# Side-chain swaps in a nanobody against a DUF6455 protein

The target was a DUF6455 domain-containing protein from Rhodobacterales, or possibly one domain of it. The site comprised its N-terminal loop, a neighbouring helical surface and a loop near the C-terminus.

Target sequence: MPIDFSVRPLGDPMHHFWLAQSMAKATGVDLVGAMQGGRIAQQDWADMITHCRGCAWAEGCAHWLDAQESGMADVPSDCVNAAVFTGLKT

Starting nanobody: QVQLQESGGGLVQAGGSLRLSCAKSGRSIPLYAMGWFRQAPGKEREFVAAIDLFGGITNYADSVKGRFTILRDKGMNTAYLQMNSLEPEDTAVYYCAAQYVNLERDLLDVFWGQGTQVTVSS

In silico complex, binder last:
């Protein structure tokens, strides 16, 4: 149950850029290929990073990413961008 | 700025149906999620249903699963709550909420609607 209607501070923009980019790498999402192929626009990626800043699971996300070695992981369900990342893998 | 307006409430017999609408107006801002809450007299506000506006994932309170459906109109910034098989226990003021990224205040922020009364008579 990831949706929480609490007002809270946004996460740090540089940290969440790193989290979102690292999530793509850890789960095998080819962002460059997807953008070149028109599957995702630059604005859509910017929106995903902005979405990531609202995530309540940021600390858990960072720890989960630290445990990953290659781009073979399934996208964690706790990720607010999980549906988008999963769609880009196919 | 941004406003949420609920509509579609009213009086309905047990077993009946209603569709609530929540329309967002004002500034064009990206929404994170929309949802419905309700508050019966003497009770705390409780979650009913939500939809993630980026990924489209839906969630429901156990008390409404199978009877209520949250829907979104992609082009109109409108969320709907289809309520079927209504019971007297569903009587409440229903509030719409929209969650959005407020970059000016550096917050994940929420707009709340004014509420619409739903009364289910036996």
């Amino acid at each position: 149950m990831p949706i929480d209607f609490s007002v809270r501070p946004l996460g740090d923009p540089m940290h969440h850029f790193w989290l979102a980019q690292s999530m793509a790498k850890a789960t095998g999402v080819d962002l460059v290929g997807a953008m070149q192929g028109g599957r995702i626009a630059q604005q859509d990626w910017a929106d995903m990073i902005t979405h990531c800043r609202g995530c309540a699971w940021a600390e858990g996300c960072a720890h989960w990413l630290d445990a990953q070695e290659s781009g073979m992981a399934d996208v964690p369900s706790d990720c607010v961008n999980a549906a988008v990342f999963t769609g880009l893998k196919t | 700025q941004v406003q949420l307006q609920e509509s579609g409430g009213g009086l309905v017999q047990a077993g009946g149906s209603l569709r609530l609408s929540c329309a967002k107006s004002g500034r064009s801002i990206p929404l994170y999620a929309m949802g419905w809450f309700r508050q019966a007299p003497g009770k705390e506000r409780e979650f009913v249903a939500a939809i993630d506006l980026f990924g489209g994932i839906t969630n429901y309170a156990d008390s409404v699963k199978g009877r209520f459906t949250i829907l979104r109109d992609k082009g109109m910034n409108t969320a709907y709550l289809q309520m079927n098989s209504l019971e007297p226990e569903d009587t409440a003021v229903y509030y719409c909420a929209a969650q959005y990224v407020n970059l000016e205040r550096d917050l994940l922020d929420v707009f709340w609607g004014q509420g619409t009364q739903v009364t289910v008579s036996s």

All structures and binding outcomes here were computed, and none was measured experimentally. Each mutant was compared with the template, the best design up to that point. Swaps always refer to the nanobody, and numbering is sequential along each chain, without an antibody scheme.

## F54W/L107S/L108I

Nanobody Phe54, in CDR2, lay against target Met48, His51 and Val84. In CDR3, Leu107 grazed the target's N-terminal loop, while Leu108 touched target Arg8 and Gly54. Swapping all three was predicted to be deleterious. Trp54 missed Met48, Ile108 traded target Gly54 for Leu10, and nanobody Val110 lost target Val7. No single swap could be blamed.

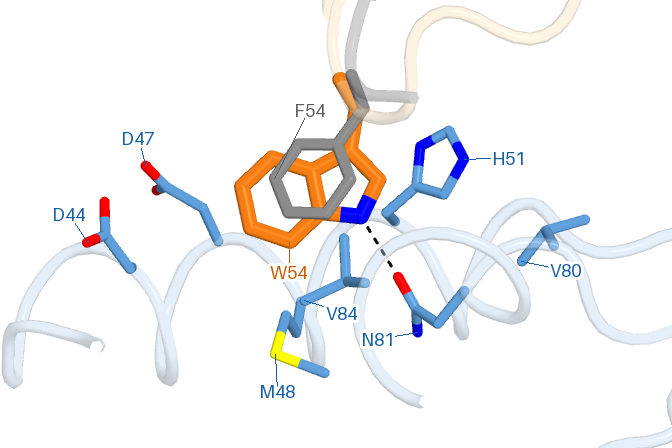
F54W near target Met48, His51 and Val84, with the old side chain gray, the new one orange and target residues blue. These views use one predicted model apiece and draw its polar contacts as dashes; the text follows the consensus of the predictions, so the two can differ.

## I51V/F54S/L108Q

Nanobody Ile51, in CDR2, only brushed target Ile3; it was changed along with Phe54 and Leu108. The predicted effect was neutral. Ser54 gave up the aromatic ring's contacts for target Val80, while Gln108 added a hydrogen bond to the backbone of target Gly54. Gains may have offset losses.

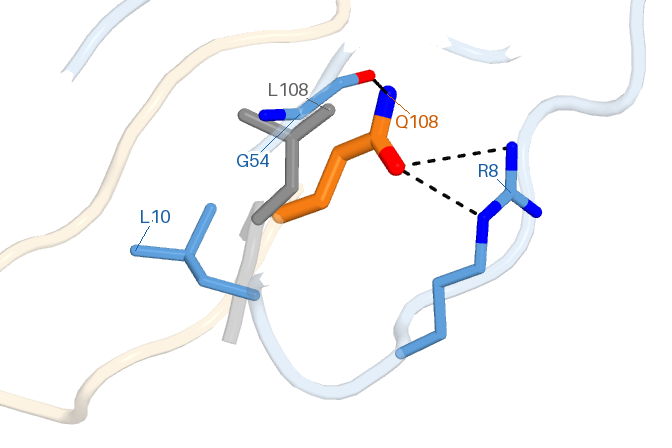
L108Q beside target Arg8, Leu10 and Gly54.

## F54W

Here the ring facing target Met48, His51 and Val84 was enlarged alone. This was predicted to be neutral. Trp54 kept His51 and reached target Asp47 but lost the other two, apparently just exchanging one patch for another.

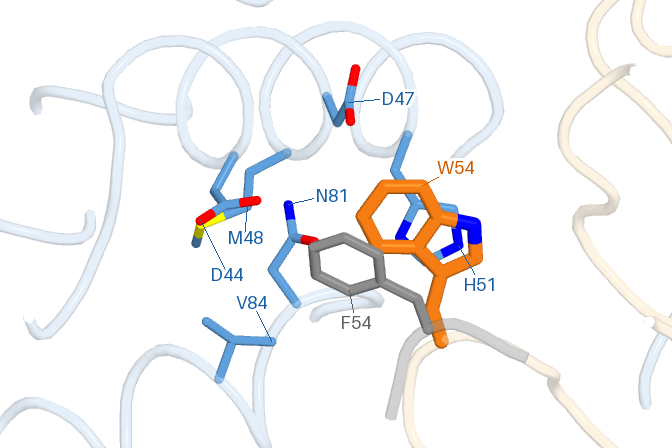
F54W with target Asp47, Met48, His51 and Val84.

## Y32S/F54W/L107S

Nanobody Tyr32, in CDR1, rested on target His51, Gly54 and Val80. Replacing it together with Phe54 and Leu107 was predicted to be beneficial, and this mutant became the template. Ser32 hardly touched His51, but Trp54 now covered target Asp47, Met48, His51 and Val84 and hydrogen-bonded to Asn81. Removing the tyrosine may have let the indole settle, although the serines' contributions were not separated here.

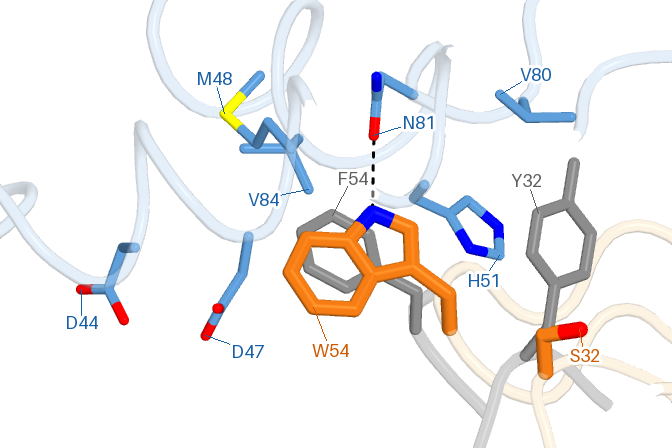
F54W and Y32S around target Asp47, Met48, His51, Asn81 and Val84.

## G35S/D52L/D106W

Nanobody Gly35 (CDR1) lay at the edge of target Phe5, and Asp52 (CDR2) touched target Ile3 and hydrogen-bonded to His51. Asp106 (CDR3) paired backbones with target Leu10 and formed a salt bridge with Arg53. The triple swap was predicted to be strongly deleterious. No reliable binding mode emerged, so crowding and lost polar bonds remained only possible causes.

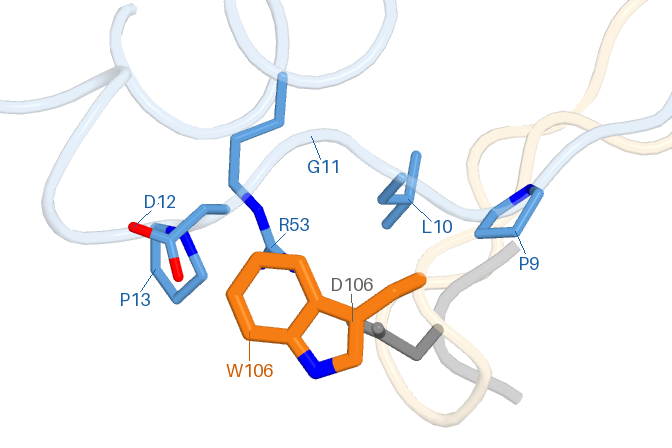
D106W laid onto the earlier design's pose, near target Leu10 and Arg53.

## G35M

Gly35, next to target Phe5, was then changed alone. Methionine was predicted to be highly deleterious, and the complex could not be modelled with confidence. The position probably had little room for a side chain.

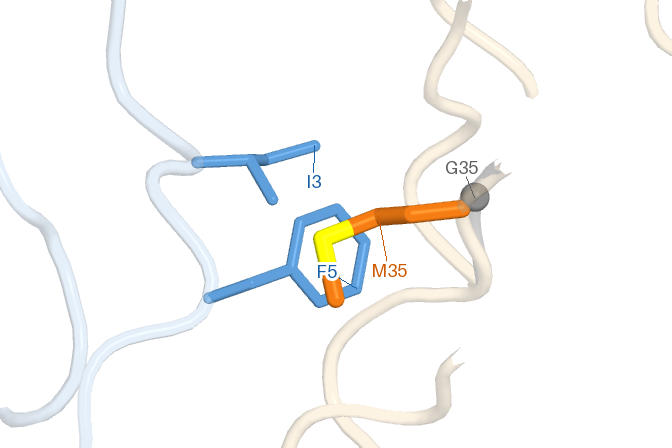
G35M laid onto the earlier design's pose, beside target Ile3 and Phe5.

## L108I

Nanobody Leu108 shared a backbone hydrogen bond with target Arg8 and contacted Arg8, Leu10 and Gly54. Its isomer was predicted to be beneficial and entered the template. Ile108 kept the same partners, while Trp54 gained target Val80. β-Branching may have favored the extended backbone that paired with the target.

This mutant differed from the deleterious F54W/L107S/L108I only by Y32S, so in that background the smaller residue 32 made the difference.

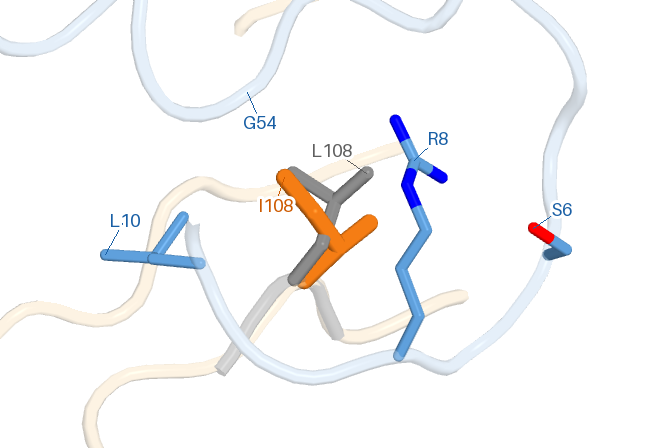
L108I among target Arg8, Leu10 and Gly54.

## D52E/D106L/S107R

Nanobody Asp52 touched target Ile3, Asp106 paired with Arg53, and Ser107 skimmed the target's N-terminal loop. The prediction for this mutant was strongly deleterious. Leu106 retained the backbone bond but lost the salt bridge, and Trp54 left target Val80. Removing an acid and adding an arginine near target Arg8 and Arg53 was plausibly unfavorable.

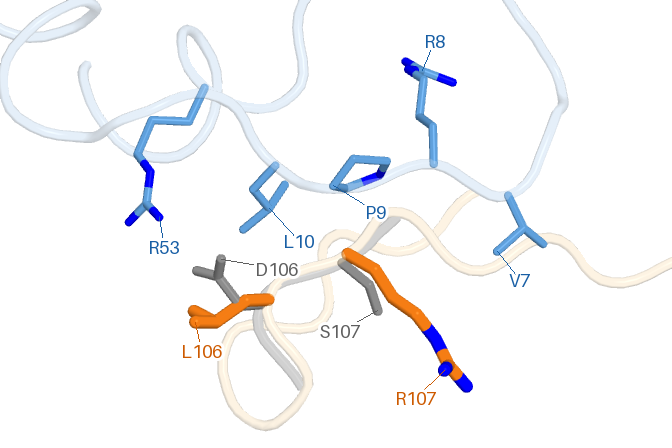
D106L and S107R near target Arg8, Leu10 and Arg53.

## W54L

Nanobody Trp54 spanned target Asp47, Met48, His51, Val80 and Val84 and bonded to Asn81. Leucine was predicted to be deleterious, and of these partners it kept only His51. This template seemed to depend on the broad indole and its hydrogen-bond donor, although the starting design, with Tyr32 present, had tolerated serine in a triple mutant.

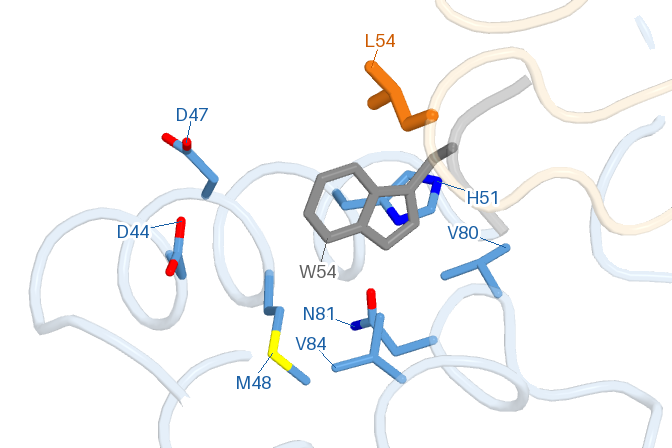
W54L facing target Asp47, Met48, His51, Val80, Asn81 and Val84.

## V110I

Nanobody Val110, in CDR3, lay along target Phe5, Ser6 and Val7. Adding a methyl group was predicted to be neutral. The partners were unchanged, suggesting that either branched side chain fitted.

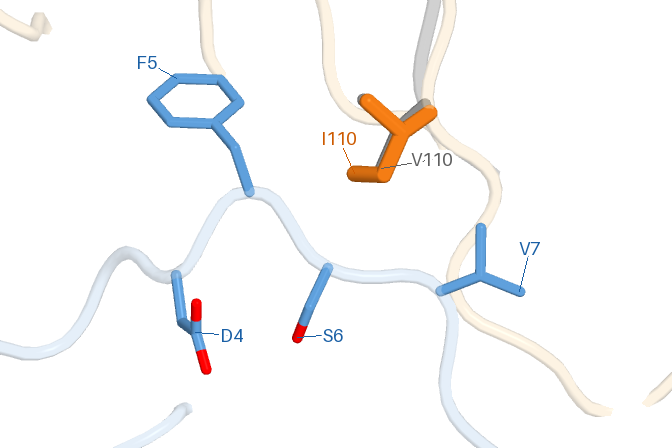
V110I alongside target Phe5, Ser6 and Val7.

## L103F

Nanobody Leu103, also in CDR3, leaned on target Thr50. Phenylalanine was predicted to be severely deleterious, even though it kept Thr50 and reached target Leu10. The contacts did not explain this; the rigid ring may have been too bulky.

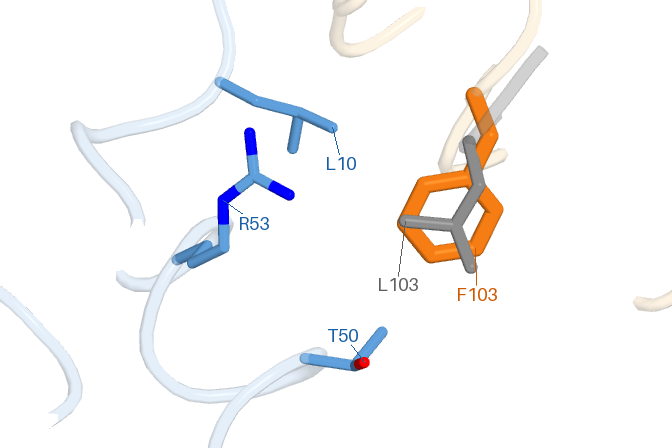
L103F near target Leu10, Thr50 and Arg53.

## S32P

Nanobody Ser32 made only glancing contact with target His51. Proline here was predicted to be strongly deleterious. Its own contact was equally faint, but others rearranged: nanobody Phe47, Asp52 and Trp54 lost target Met1, Ile3 and Val80, respectively, despite new backbone bonds elsewhere. Proline's constrained backbone may have distorted CDR1.

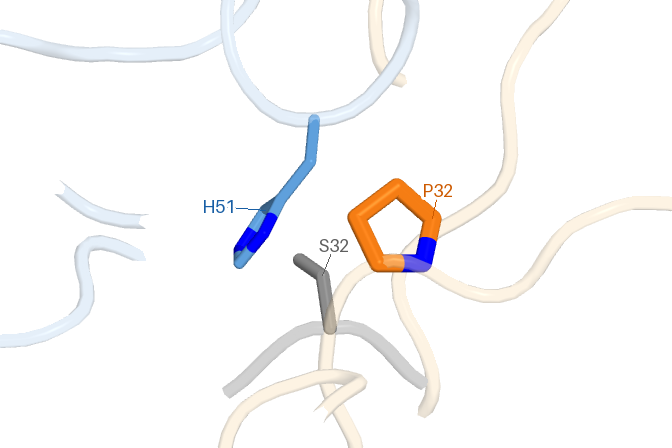
S32P beside target His51.

## L103V

Leu103, on target Thr50, was next shortened. The swap was predicted to be neutral, although Val103 scarcely reached target Thr50 or Leu10. The position apparently tolerated lost contact better than added bulk.

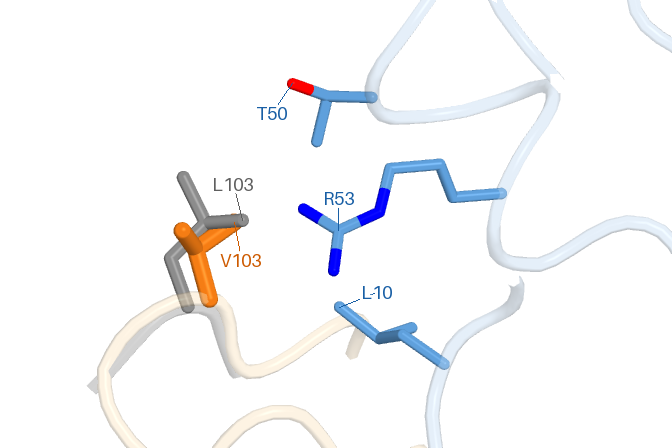
L103V near target Leu10, Thr50 and Arg53.

## S32G/A97D/S107L

Nanobody Ala97, in CDR3, sat against target Phe5, whereas both serines were peripheral. Together these swaps were predicted to be highly deleterious. The nanobody shifted, and none of the new residues held a steady target contact. A charge beside Phe5 was a likely culprit, but it was not tested alone.

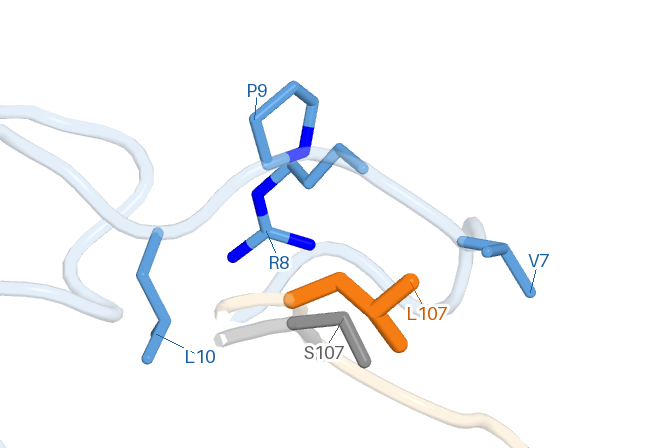
S107L beside target Val7, Arg8, Pro9 and Leu10.

## N59R

Nanobody Asn59, in CDR2, touched target Met1. Arginine was predicted to be beneficial and was carried into the template. It kept Met1, hydrogen-bonded to the backbone of target Ser77 and formed a salt bridge with Asp78. Its length and charge probably let it tie in a second target loop.

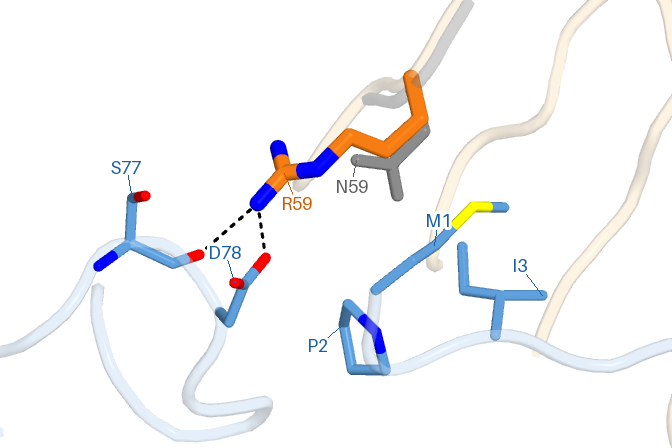
N59R with target Met1, Ser77 and Asp78.

## I51V/D52E/D106F

Nanobody Ile51 and Asp52 bordered target Ile3, and Asp106 still paired with Arg53. This combination was predicted to be deleterious. Glu52 gained target Val80, but Phe106 kept only the backbone bond to Leu10. Every mutant lacking the Asp106 salt bridge had fared worse, which suggested that it mattered, though each also altered residue 52.

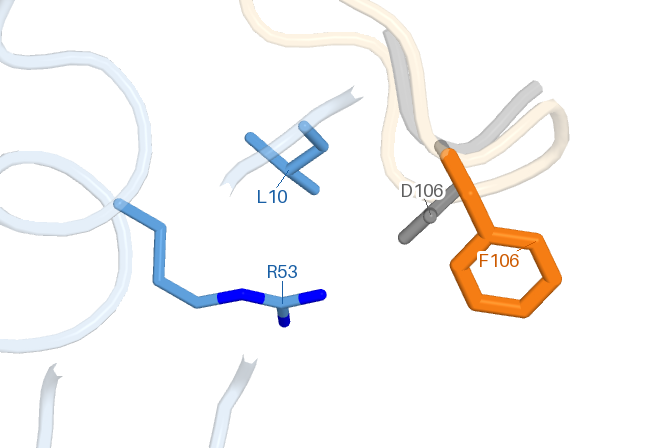
D106F near target Leu10 and Arg53.

## G55S/R59N/I108L

Nanobody Gly55, in CDR2, grazed target Val80 and Ala83; Arg59 held target Ser77 and Asp78, and Ile108 lay on Arg8, Leu10 and Gly54. The mutant was predicted to be strongly deleterious. Asn59 turned to target Pro2 and Ile3, abandoning the salt bridge, while Ser55 and Leu108 kept their predecessors' partners. Undoing two favorable swaps probably contributed, leaving the effect of G55S unresolved.

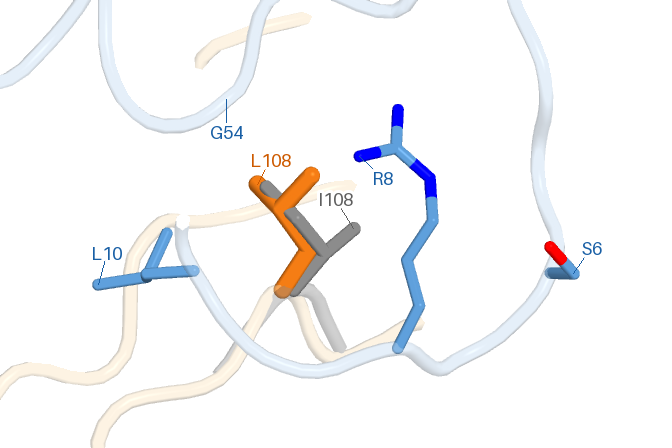
I108L among target Arg8, Leu10 and Gly54.

## The resulting design and what the target favors

The best design was Y32S/F54W/N59R/L107S/L108I. It was predicted to bind far better than the starting nanobody, with a confidently modelled interface.

Final nanobody: QVQLQESGGGLVQAGGSLRLSCAKSGRSIPLSAMGWFRQAPGKEREFVAAIDLWGGITRYADSVKGRFTILRDKGMNTAYLQMNSLEPEDTAVYYCAAQYVNLERDSIDVFWGQGTQVTVSS

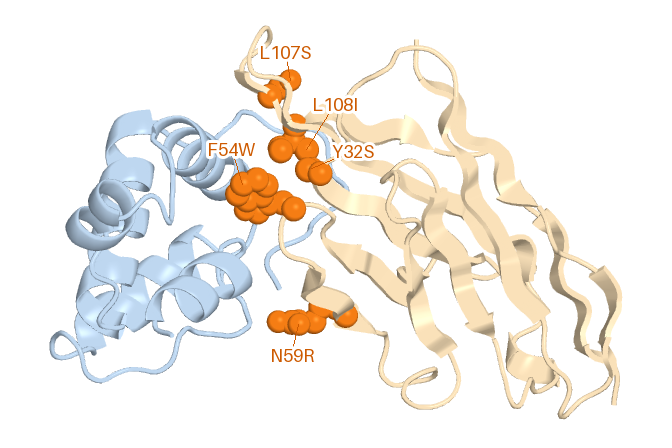
The final complex, with the target pale blue, the nanobody pale orange and side chains that differ from the start as orange spheres.

The predictions favored a nonpolar cradle for target Phe5, built from nanobody Ala33, Phe37, Ala50, Ala97 and Val110, with glycine kept at 35. CDR3 gripped the same target loop through backbone bonds from residues 106 and 108. Isoleucine was preferred to leucine at 108, and valine or isoleucine served at 110.

On the target's helical surface, the predictions favored tryptophan at nanobody position 54, over target His51 and bonded to Asn81, when accompanied by serine at 32. They also favored complementary charges: nanobody Arg59 for target Asp78 and, less certainly, Asp106 for target Arg53. Nanobody position 103 accepted leucine or valine.

The swaps to avoid were bulk at 35, phenylalanine at 103, proline at 32 and probably a charge at 97. Combinations mattered too, since three swaps that were predicted to be deleterious together in the starting nanobody all belonged to the final design.